# Side-chain swaps in a minibinder against a DUF3231 family protein

The target was a DUF3231 family protein from Priestia megaterium.

Target sequence: MPDVGKALKNIIQSFVDKEPKSPLHVGEVMSCWSYLSELADEQVHSEAGINSTTDPELRQAFHEAVEMFKSQKERMIAFMLSEGVPIPPLSESKPQSNPNDVPLGVKLMDDELANSLNIKMVILITYCANAIIQSTRNDICHSILVHKHKHF

Starting binder sequence: GDRDRRRSDDDYDGPEFLIRLAKKAMKALMSFFELAFDVFLKFLSDPNPDDAEEAMEAAAKKRAKDFSALIALFLPLLVFA

Co-folded model of the target and the binder:
Amino acid sequence: MPDVGKALKNIIQSFVDKEPKSPLHVGEVMSCWSYLSELADEQVHSEAGINSTTDPELRQAFHEAVEMFKSQKERMIAFMLSEGVPIPPLSESKPQSNPNDVPLGVKLMDDELANSLNIKMVILITYCANAIIQSTRNDICHSILVHKHKHF
Amino acid sequence: GDRDRRRSDDDYDGPEFLIRLAKKAMKALMSFFELAFDVFLKFLSDPNPDDAEEAMEAAAKKRAKDFSALIALFLPLLVFA
Repeated sequence: MPDVGKALKNIIQSFVDKEPKSPLHVGEVMSCWSYLSELADEQVHSEAGINSTTDPELRQAFHEAVEMFKSQKERMIAFMLSEGVPIPPLSESKPQSNPNDVPLGVKLMDDELANSLNIKMVILITYCANAIIQSTRNDICHSILVHKHKHF
Repeated sequence: GDRDRRRSDDDYDGPEFLIRLAKKAMKALMSFFELAFDVFLKFLSDPNPDDAEEAMEAAAKKRAKDFSALIALFLPLLVFA
């Protein structure tokens, strides 16, 4: 009977009691939430790219990215639900619109869109590599992930 | 050096070149990210460090062509920035 309150209680208990198995630790839950939110945001940014470019090849590249992010979102959601982790609110898909109607002060040019996509993909790959490394050192990675943003 | 080499094609390319680079980089990055994501999900499901290392080595070998293309795309940016 997985519900949100029960899942959160189990996660907190795992932290306090050091349960090493069934429930994800808080750091792992936060990583899942962060990755899922990032996948949804990247889908939305790629959709905005589709709606901003008049270059058919760049538009196709963004379309392929949207399909990949949707697929990975669905897989992450299925995994999280199987673990009893609640799904956070996610950015909604953007409808198609005409790139010629984007106000000039808002419109990104094609090379700005391309550079942004490259940079985001590099960052995402790096983030995944770090998360995999942290997962191979389960207890240590969990502590470091929780304290990275507080550590000064 | 000598160089007045006249402009091989180092900073002459316009947005069309950048768009081609973005599409190739995106395909290579997406392939690698899909595999890294699969390994990450496997770790969350069953945290066995030996399997993760093997999967990463297999991924790198299987995608050596895509990884080489990725480096070729980013090396000019690192050098010419």

All structures and binding effects described here were computed, and none was measured.

## Helices 2 and 3 of the binder

In round 1, for predicted binding to the target, the pairing of P47E and M56Q was inconsequential. The swaps put a charge in a binder loop and an amide in helix 3. The binder could not be placed reliably on the target with or without them, and the starting design remained the template, the best design so far.

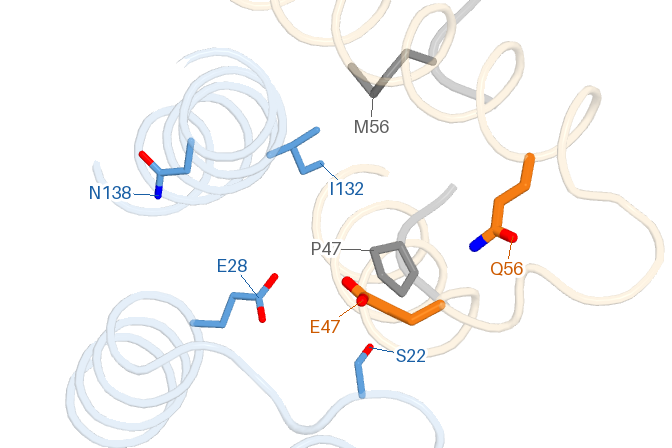
P47E and M56Q with target S22, E28, I132 and N138, showing old side chains in gray, new ones in orange and target residues in blue. Here and below, any dashes link polar atoms that lie close in one sampled model; some don't hold up in repeat predictions, and the text doesn't count them.

Under A52S and F74L in round 2, modelled binding was essentially unaffected. These helix 3 swaps added a hydroxyl and exchanged an aromatic ring for a branched side chain. The binder's placement stayed uncertain, and neither was kept.

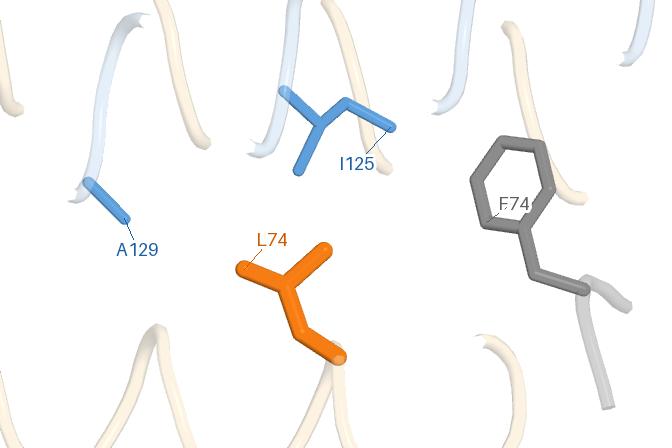
F74L with target I125 and A129, the old binder overlaid on the new pose.

The takeaway for K27R and L29Y in round 3 was that predicted binding held steady. Both lay in helix 2, one preserving a positive charge and the other introducing a ring. With no dependable pose to interpret, the round said little about either position, and the template stood.

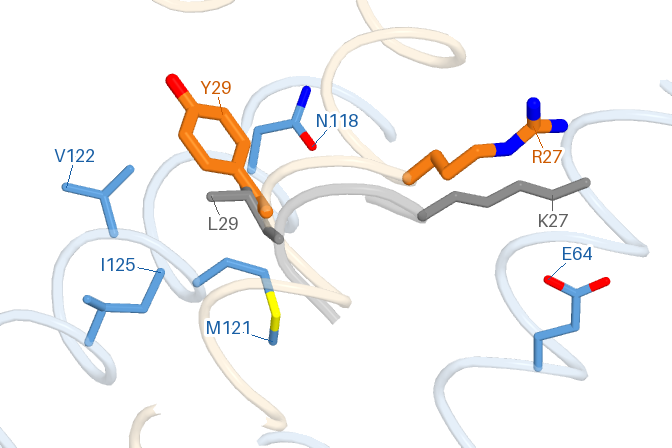
L29Y and K27R with target E64, N118, M121, V122 and I125.

Benchmarked against the template, the A25V and F43L variant of round 4 ranked about equally for computed binding. Exchanging one hydrophobic side chain for another at these helix 2 positions left the docking unresolved, and the pair was set aside.

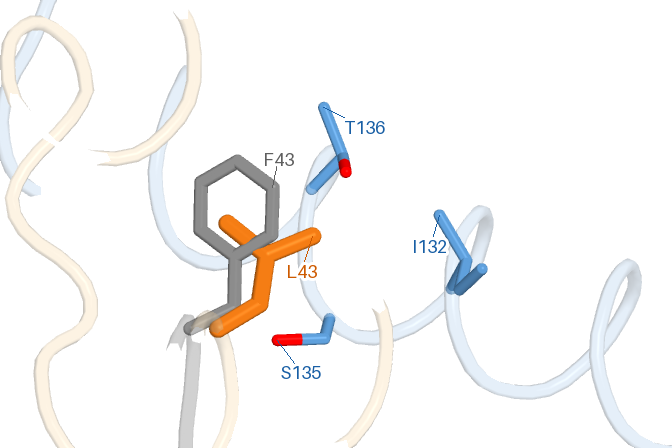
F43L with target I132, S135 and T136.

## The target face from D55 to I132

With E34Q and F40W in round 5, the binder was predicted to grip the target better, and a credible pose emerged. Both swaps lay in helix 2. Binder W40 settled against target S31, C32, Y35, M76, C128, A131 and I132, while Q34 rested on target M68 and hydrogen-bonded to Q72.

The large indole plausibly anchored the helix in this mostly hydrophobic pocket, although its effect could not be separated from the removal of the charge at 34. The variant became the template.

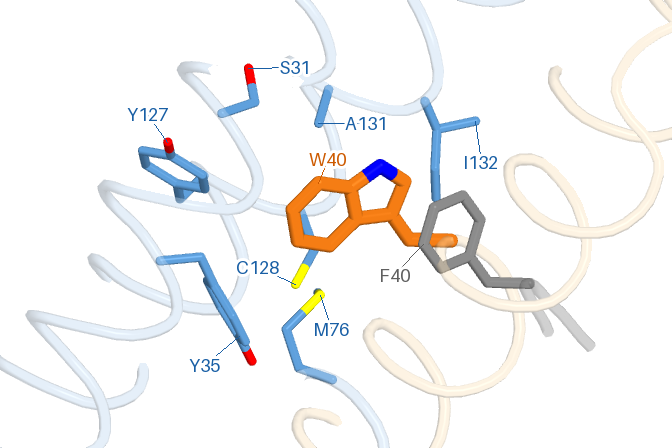
F40W with target S31, Y35, M76, Y127, C128, A131 and I132.

In round 6, for modelled binding to the target, K23I was beneficial. Earlier in helix 2, the lysine had formed salt bridges with target D55 and E57 and leaned on E57. The isoleucine lay against E57 and L58 instead. The pose shifted, binder R20 took up the salt bridges, E16 came near the like-charged target D55, and binder A60 left target I140.

The swap probably added hydrophobic contact at little cost, because a neighbor could satisfy the acidic patch. It was carried forward.

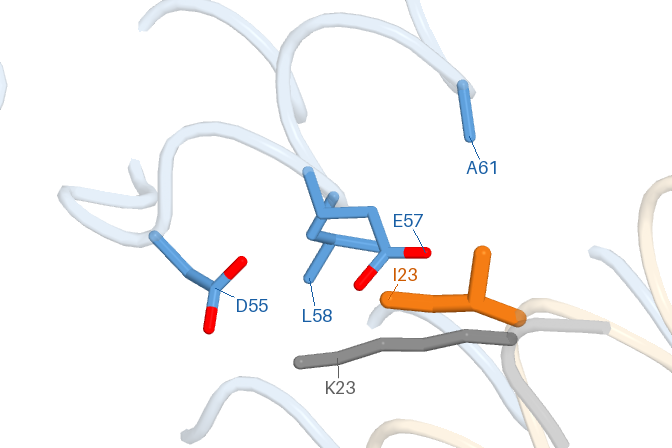
K23I with target D55, E57, L58 and A61.

Under L29A and Q34E in round 7, both in helix 2, predicted binding was worse. L29 had covered target N118, M121 and V122, whereas alanine reached only M121. Position 34 touched target M68 in either form. The pose moved, giving binder M26 a contact with target F62 and a backbone hydrogen bond to N118. Lost packing, a charge beside methionine, or both could have been responsible, and the template was retained.

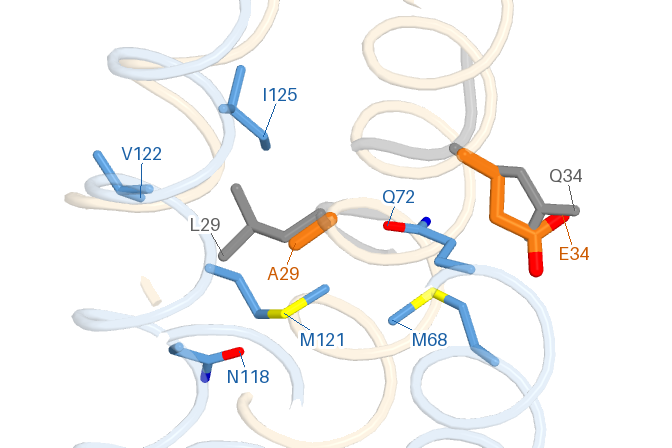
L29A and Q34E with target M68, Q72, N118, M121, V122 and I125.

The takeaway for D38W and L41W in round 8 was that computed binding deteriorated sharply. In the template's helix 2, D38 had formed a salt bridge with target R75, and L41 had fitted against R75 and F79. With tryptophan at both positions, the binder no longer had a trustworthy pose. The swaps removed a charge pair and may have crowded the surface, and both were rejected.

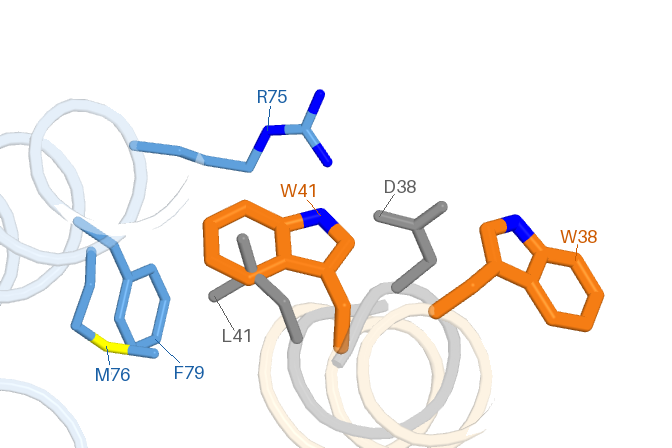
L41W and D38W with target R75, M76 and F79.

Benchmarked against the template, the D50Q variant of round 9 ranked about equally for predicted binding. The helix 3 aspartate had made no lasting contact, and the glutamine only grazed target D17 and K18 in a shifted pose. So light a touch apparently added little, and it was not adopted.

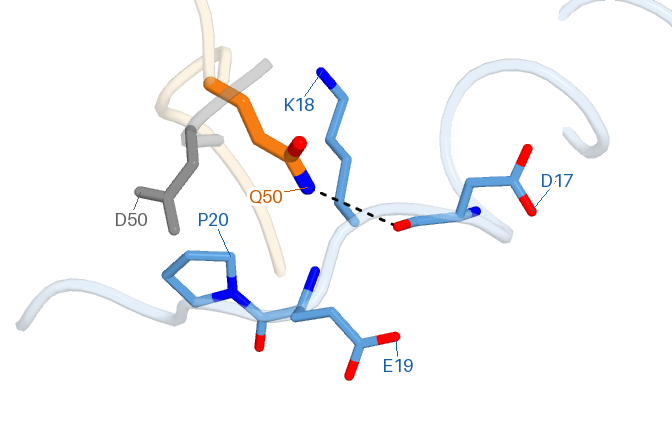
D50Q with target D17, K18, E19 and P20, the old binder overlaid on the new pose.

## The surface around target N118, I125 and C128

With A36V and A52L in round 10, the binder was expected to grip the target better. Position 36 in helix 2 sat against target C128 before and after, while position 52 in helix 3 made no consistent contact in either form. The pose adjusted, bringing binder F32 onto target I125. Valine may have filled the space beside C128 more fully, or leucine may have acted through the binder's own fold. Both entered the template.

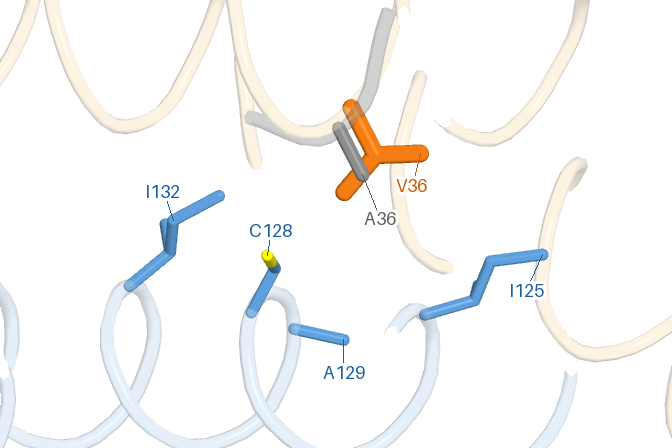
A36V with target I125, C128, A129 and I132.

In round 11, for predicted binding to the target, the combination of M26A and F33L was beneficial, although both helix 2 side chains shrank. M26 had touched target A61, F62, A114 and L117. Alanine kept L117, and its backbone hydrogen-bonded to N118. Leucine at 33 retained the phenylalanine's contacts with target M68, L124 and I125 but gave up Y35, L39, F69 and Q72.

Nearby, binder K27 gained a contact with target A61 and a salt bridge with E64, and L29 moved from target V122 to I125. Reduced bulk may have let the helix seat more comfortably. The pair was carried forward.

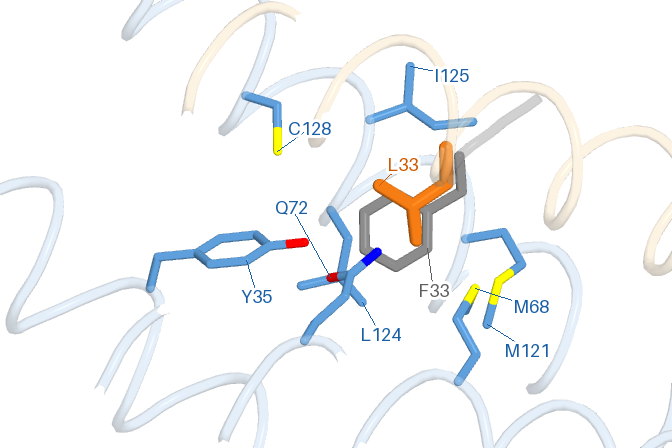
F33L with target Y35, M68, Q72, M121, L124, I125 and C128.

Under L77A in round 12, modelled binding was essentially unaffected. Neither side chain at this helix 3 position engaged the target persistently, so trimming it presumably cost the interface nothing. The template kept its leucine.

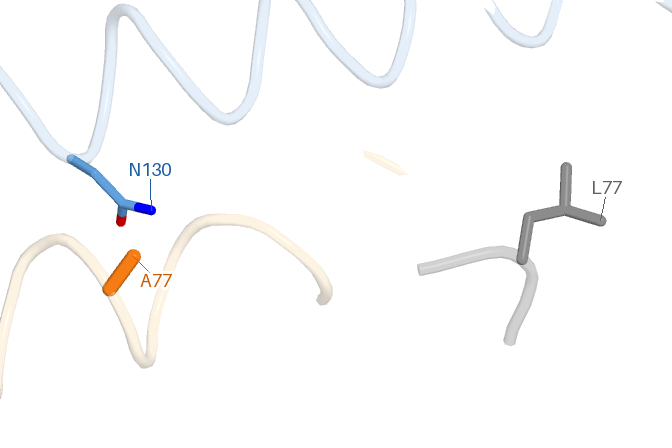
L77A with target N130, the old binder overlaid on the new pose.

The takeaway for L29N and F67I in round 13 was that predicted binding improved. In helix 2, asparagine preserved the leucine's contacts with target M121 and I125 and turned simple packing against N118 into a hydrogen bond. Binder A26 also closed onto N118, while A22 lost its backbone hydrogen bond to that residue. In helix 3, F67 had just brushed target A129, and isoleucine made no regular contact.

An amide seemed well suited to this boundary between polar and hydrophobic surface, though a contribution from F67I could not be excluded. This variant became the template.

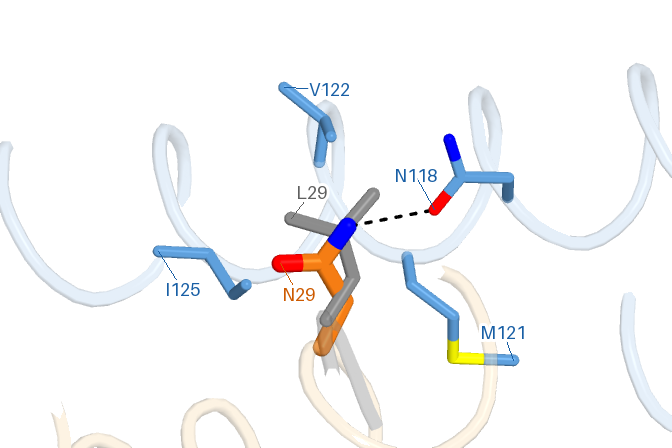
L29N with target N118, M121, V122 and I125.

## The charged margins and outlying positions

Benchmarked against the template, the E16F and R20N variant of round 14 ranked about equally for computed binding. Near the start of helix 2, E16 had sat close to the like-charged target D55, whereas phenylalanine made no sustained contact. R20 had formed salt bridges with target D55 and E57, whereas asparagine only skimmed E57. Relieved repulsion may have offset lost attraction, or these charges may have mattered little. Neither swap was kept.

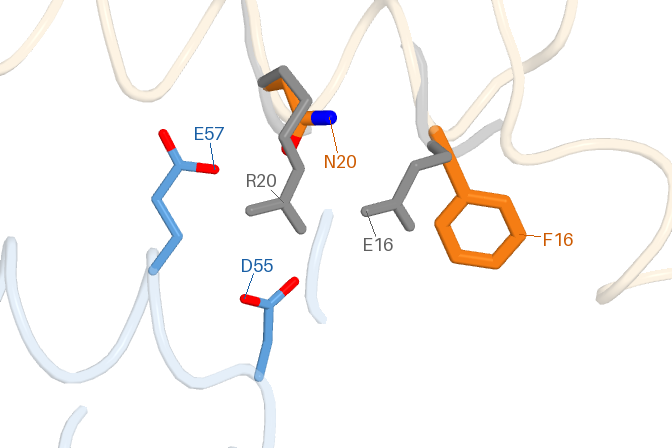
R20N and E16F with target D55 and E57.

With F74L alone in round 15, the binder was predicted to grip the target about the same. This helix 3 position stayed clear of the interface with either side chain. Binder L52 picked up a contact with target T136 to no evident benefit, and the template was unchanged.

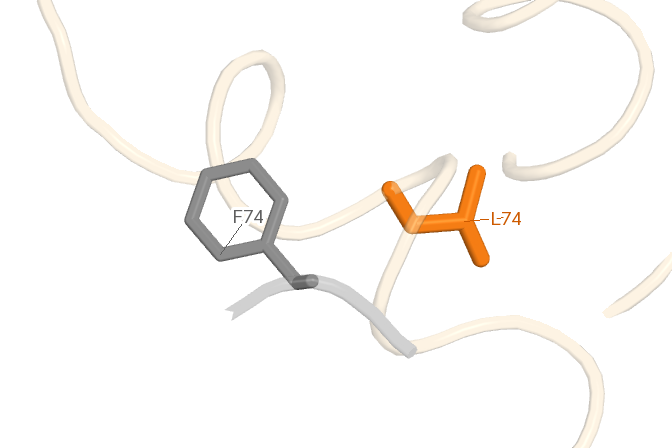
F74L, the old binder overlaid on the new pose, with no target residue near enough to be drawn.

In round 16, for modelled binding to the target, the pairing of Q34E and P47D was harmful. In helix 2, Q34 had rested on target M68, while glutamate instead made a hydrogen bond to Q72 and a salt bridge with R75. In the loop, P47 had lain against target K21, and aspartate lost that contact.

The new polar bonds may not have repaid the lost packing, the cost of desolvating a carboxylate or the loss of proline's rigidity. The template was retained. As in round 7, Q34E was part of an unfavorable pair, which made it suspect without isolating it.

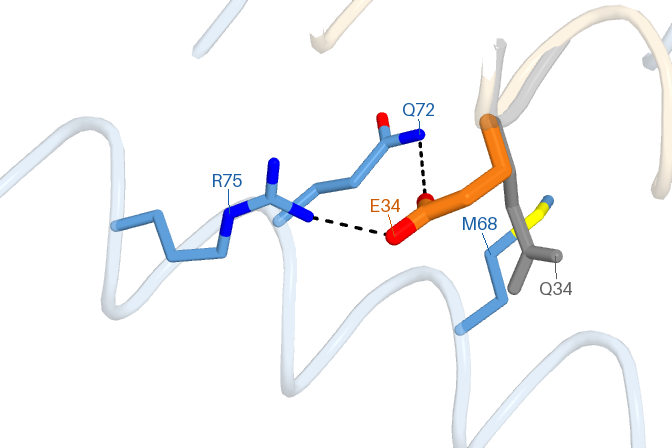
Q34E with target M68, Q72 and R75.

Under K27R and F74L in round 17, predicted binding was essentially unaffected. The helix 2 lysine had touched target A61 and formed a salt bridge with E64. Arginine bridged both E57 and E64 but left A61, apparently an even trade. Position 74 in helix 3 again stayed out of contact, and the pair was not adopted.

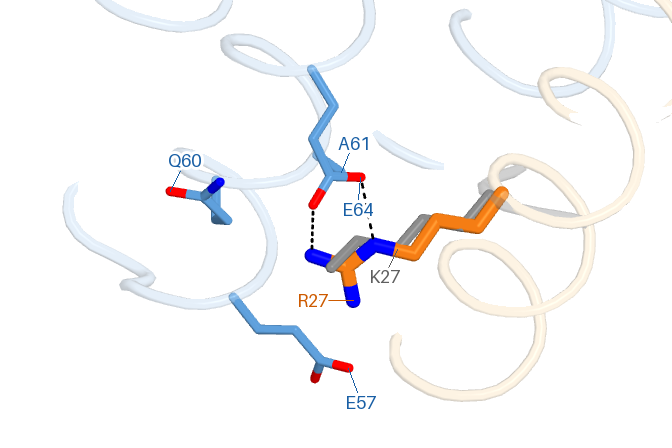
K27R with target E57, Q60, A61 and E64.

The takeaway for K27R and I71N in round 18 was that computed binding held steady. Arginine again exchanged the contact with target A61 for an added salt bridge to E57, and position 71 in helix 3 had no stable partner on the target before or after. Either basic residue therefore seemed adequate at 27, and the template stood.

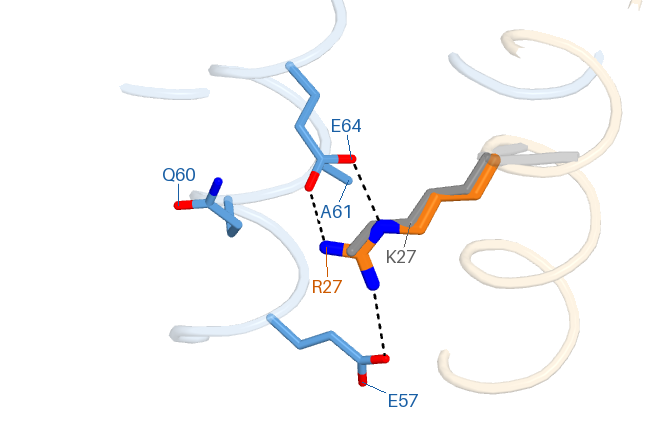
K27R with target E57, Q60, A61 and E64.

Benchmarked against the template, the D13Q variant of round 19 ranked about equally for predicted binding. This loop aspartate had made no lasting contact. Glutamine lay against target D110 and hydrogen-bonded to its backbone, while main-chain hydrogen bonds formed with D110 and D111. The contacts did not explain the flat result, and the swap was not kept.

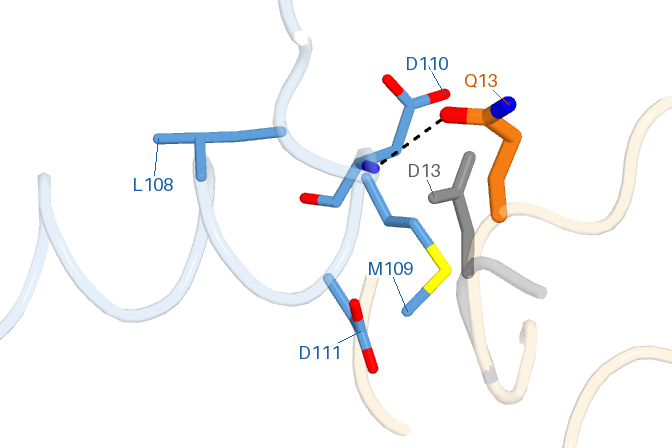
D13Q with target L108, M109, D110 and D111.

## The interface as a whole

The best design was the round 13 template, carrying K23I, M26A, L29N, F33L, E34Q, A36V, F40W, A52L and F67I. It had a confidently modelled interface and ranked far above the start for predicted binding.

Final binder sequence: GDRDRRRSDDDYDGPEFLIRLAIKAAKANMSFLQLVFDVWLKFLSDPNPDDLEEAMEAAAKKRAKDISALIALFLPLLVFA

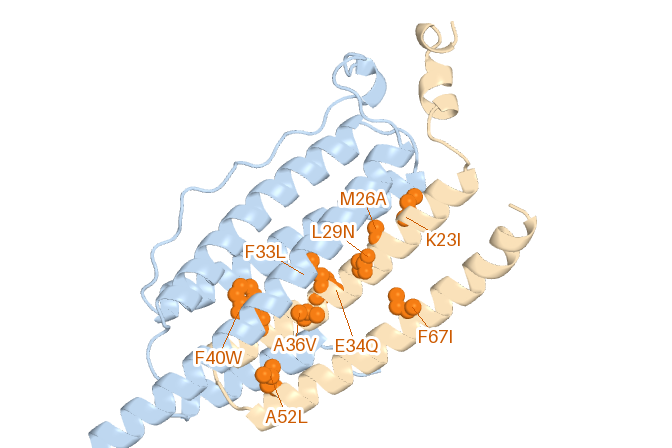
The final complex, with the target in pale blue, the binder in pale orange and side chains that differ from the start as orange spheres.

The predictions favored a binder that laid helix 2 along a largely hydrophobic face of the target. Binder W40 occupied the pocket around target Y35, M76, C128 and I132, with F37 beside it and M30 against target M68 and M121, although the latter two binder positions were never varied. Elsewhere, modest nonpolar side chains were preferred: isoleucine at 23 against target L58, alanine at 26 against L117, leucine at 33 against M68, L124 and I125, and valine at 36 against C128. Neutral amides suited position 29, beside target N118, and position 34, beside M68. Of these preferences, only isoleucine at 23 was established by a lone swap.

At the margins, the predictions accepted lysine or arginine at binder position 27 opposite target E64, and favored keeping D38 and L41 by target R75. They argued against tryptophans at 38 and 41 together, and against glutamate at 34 combined with either alanine at 29 or aspartate at 47. Extra salt bridges or hydrogen bonds at the rim did not by themselves improve predicted binding.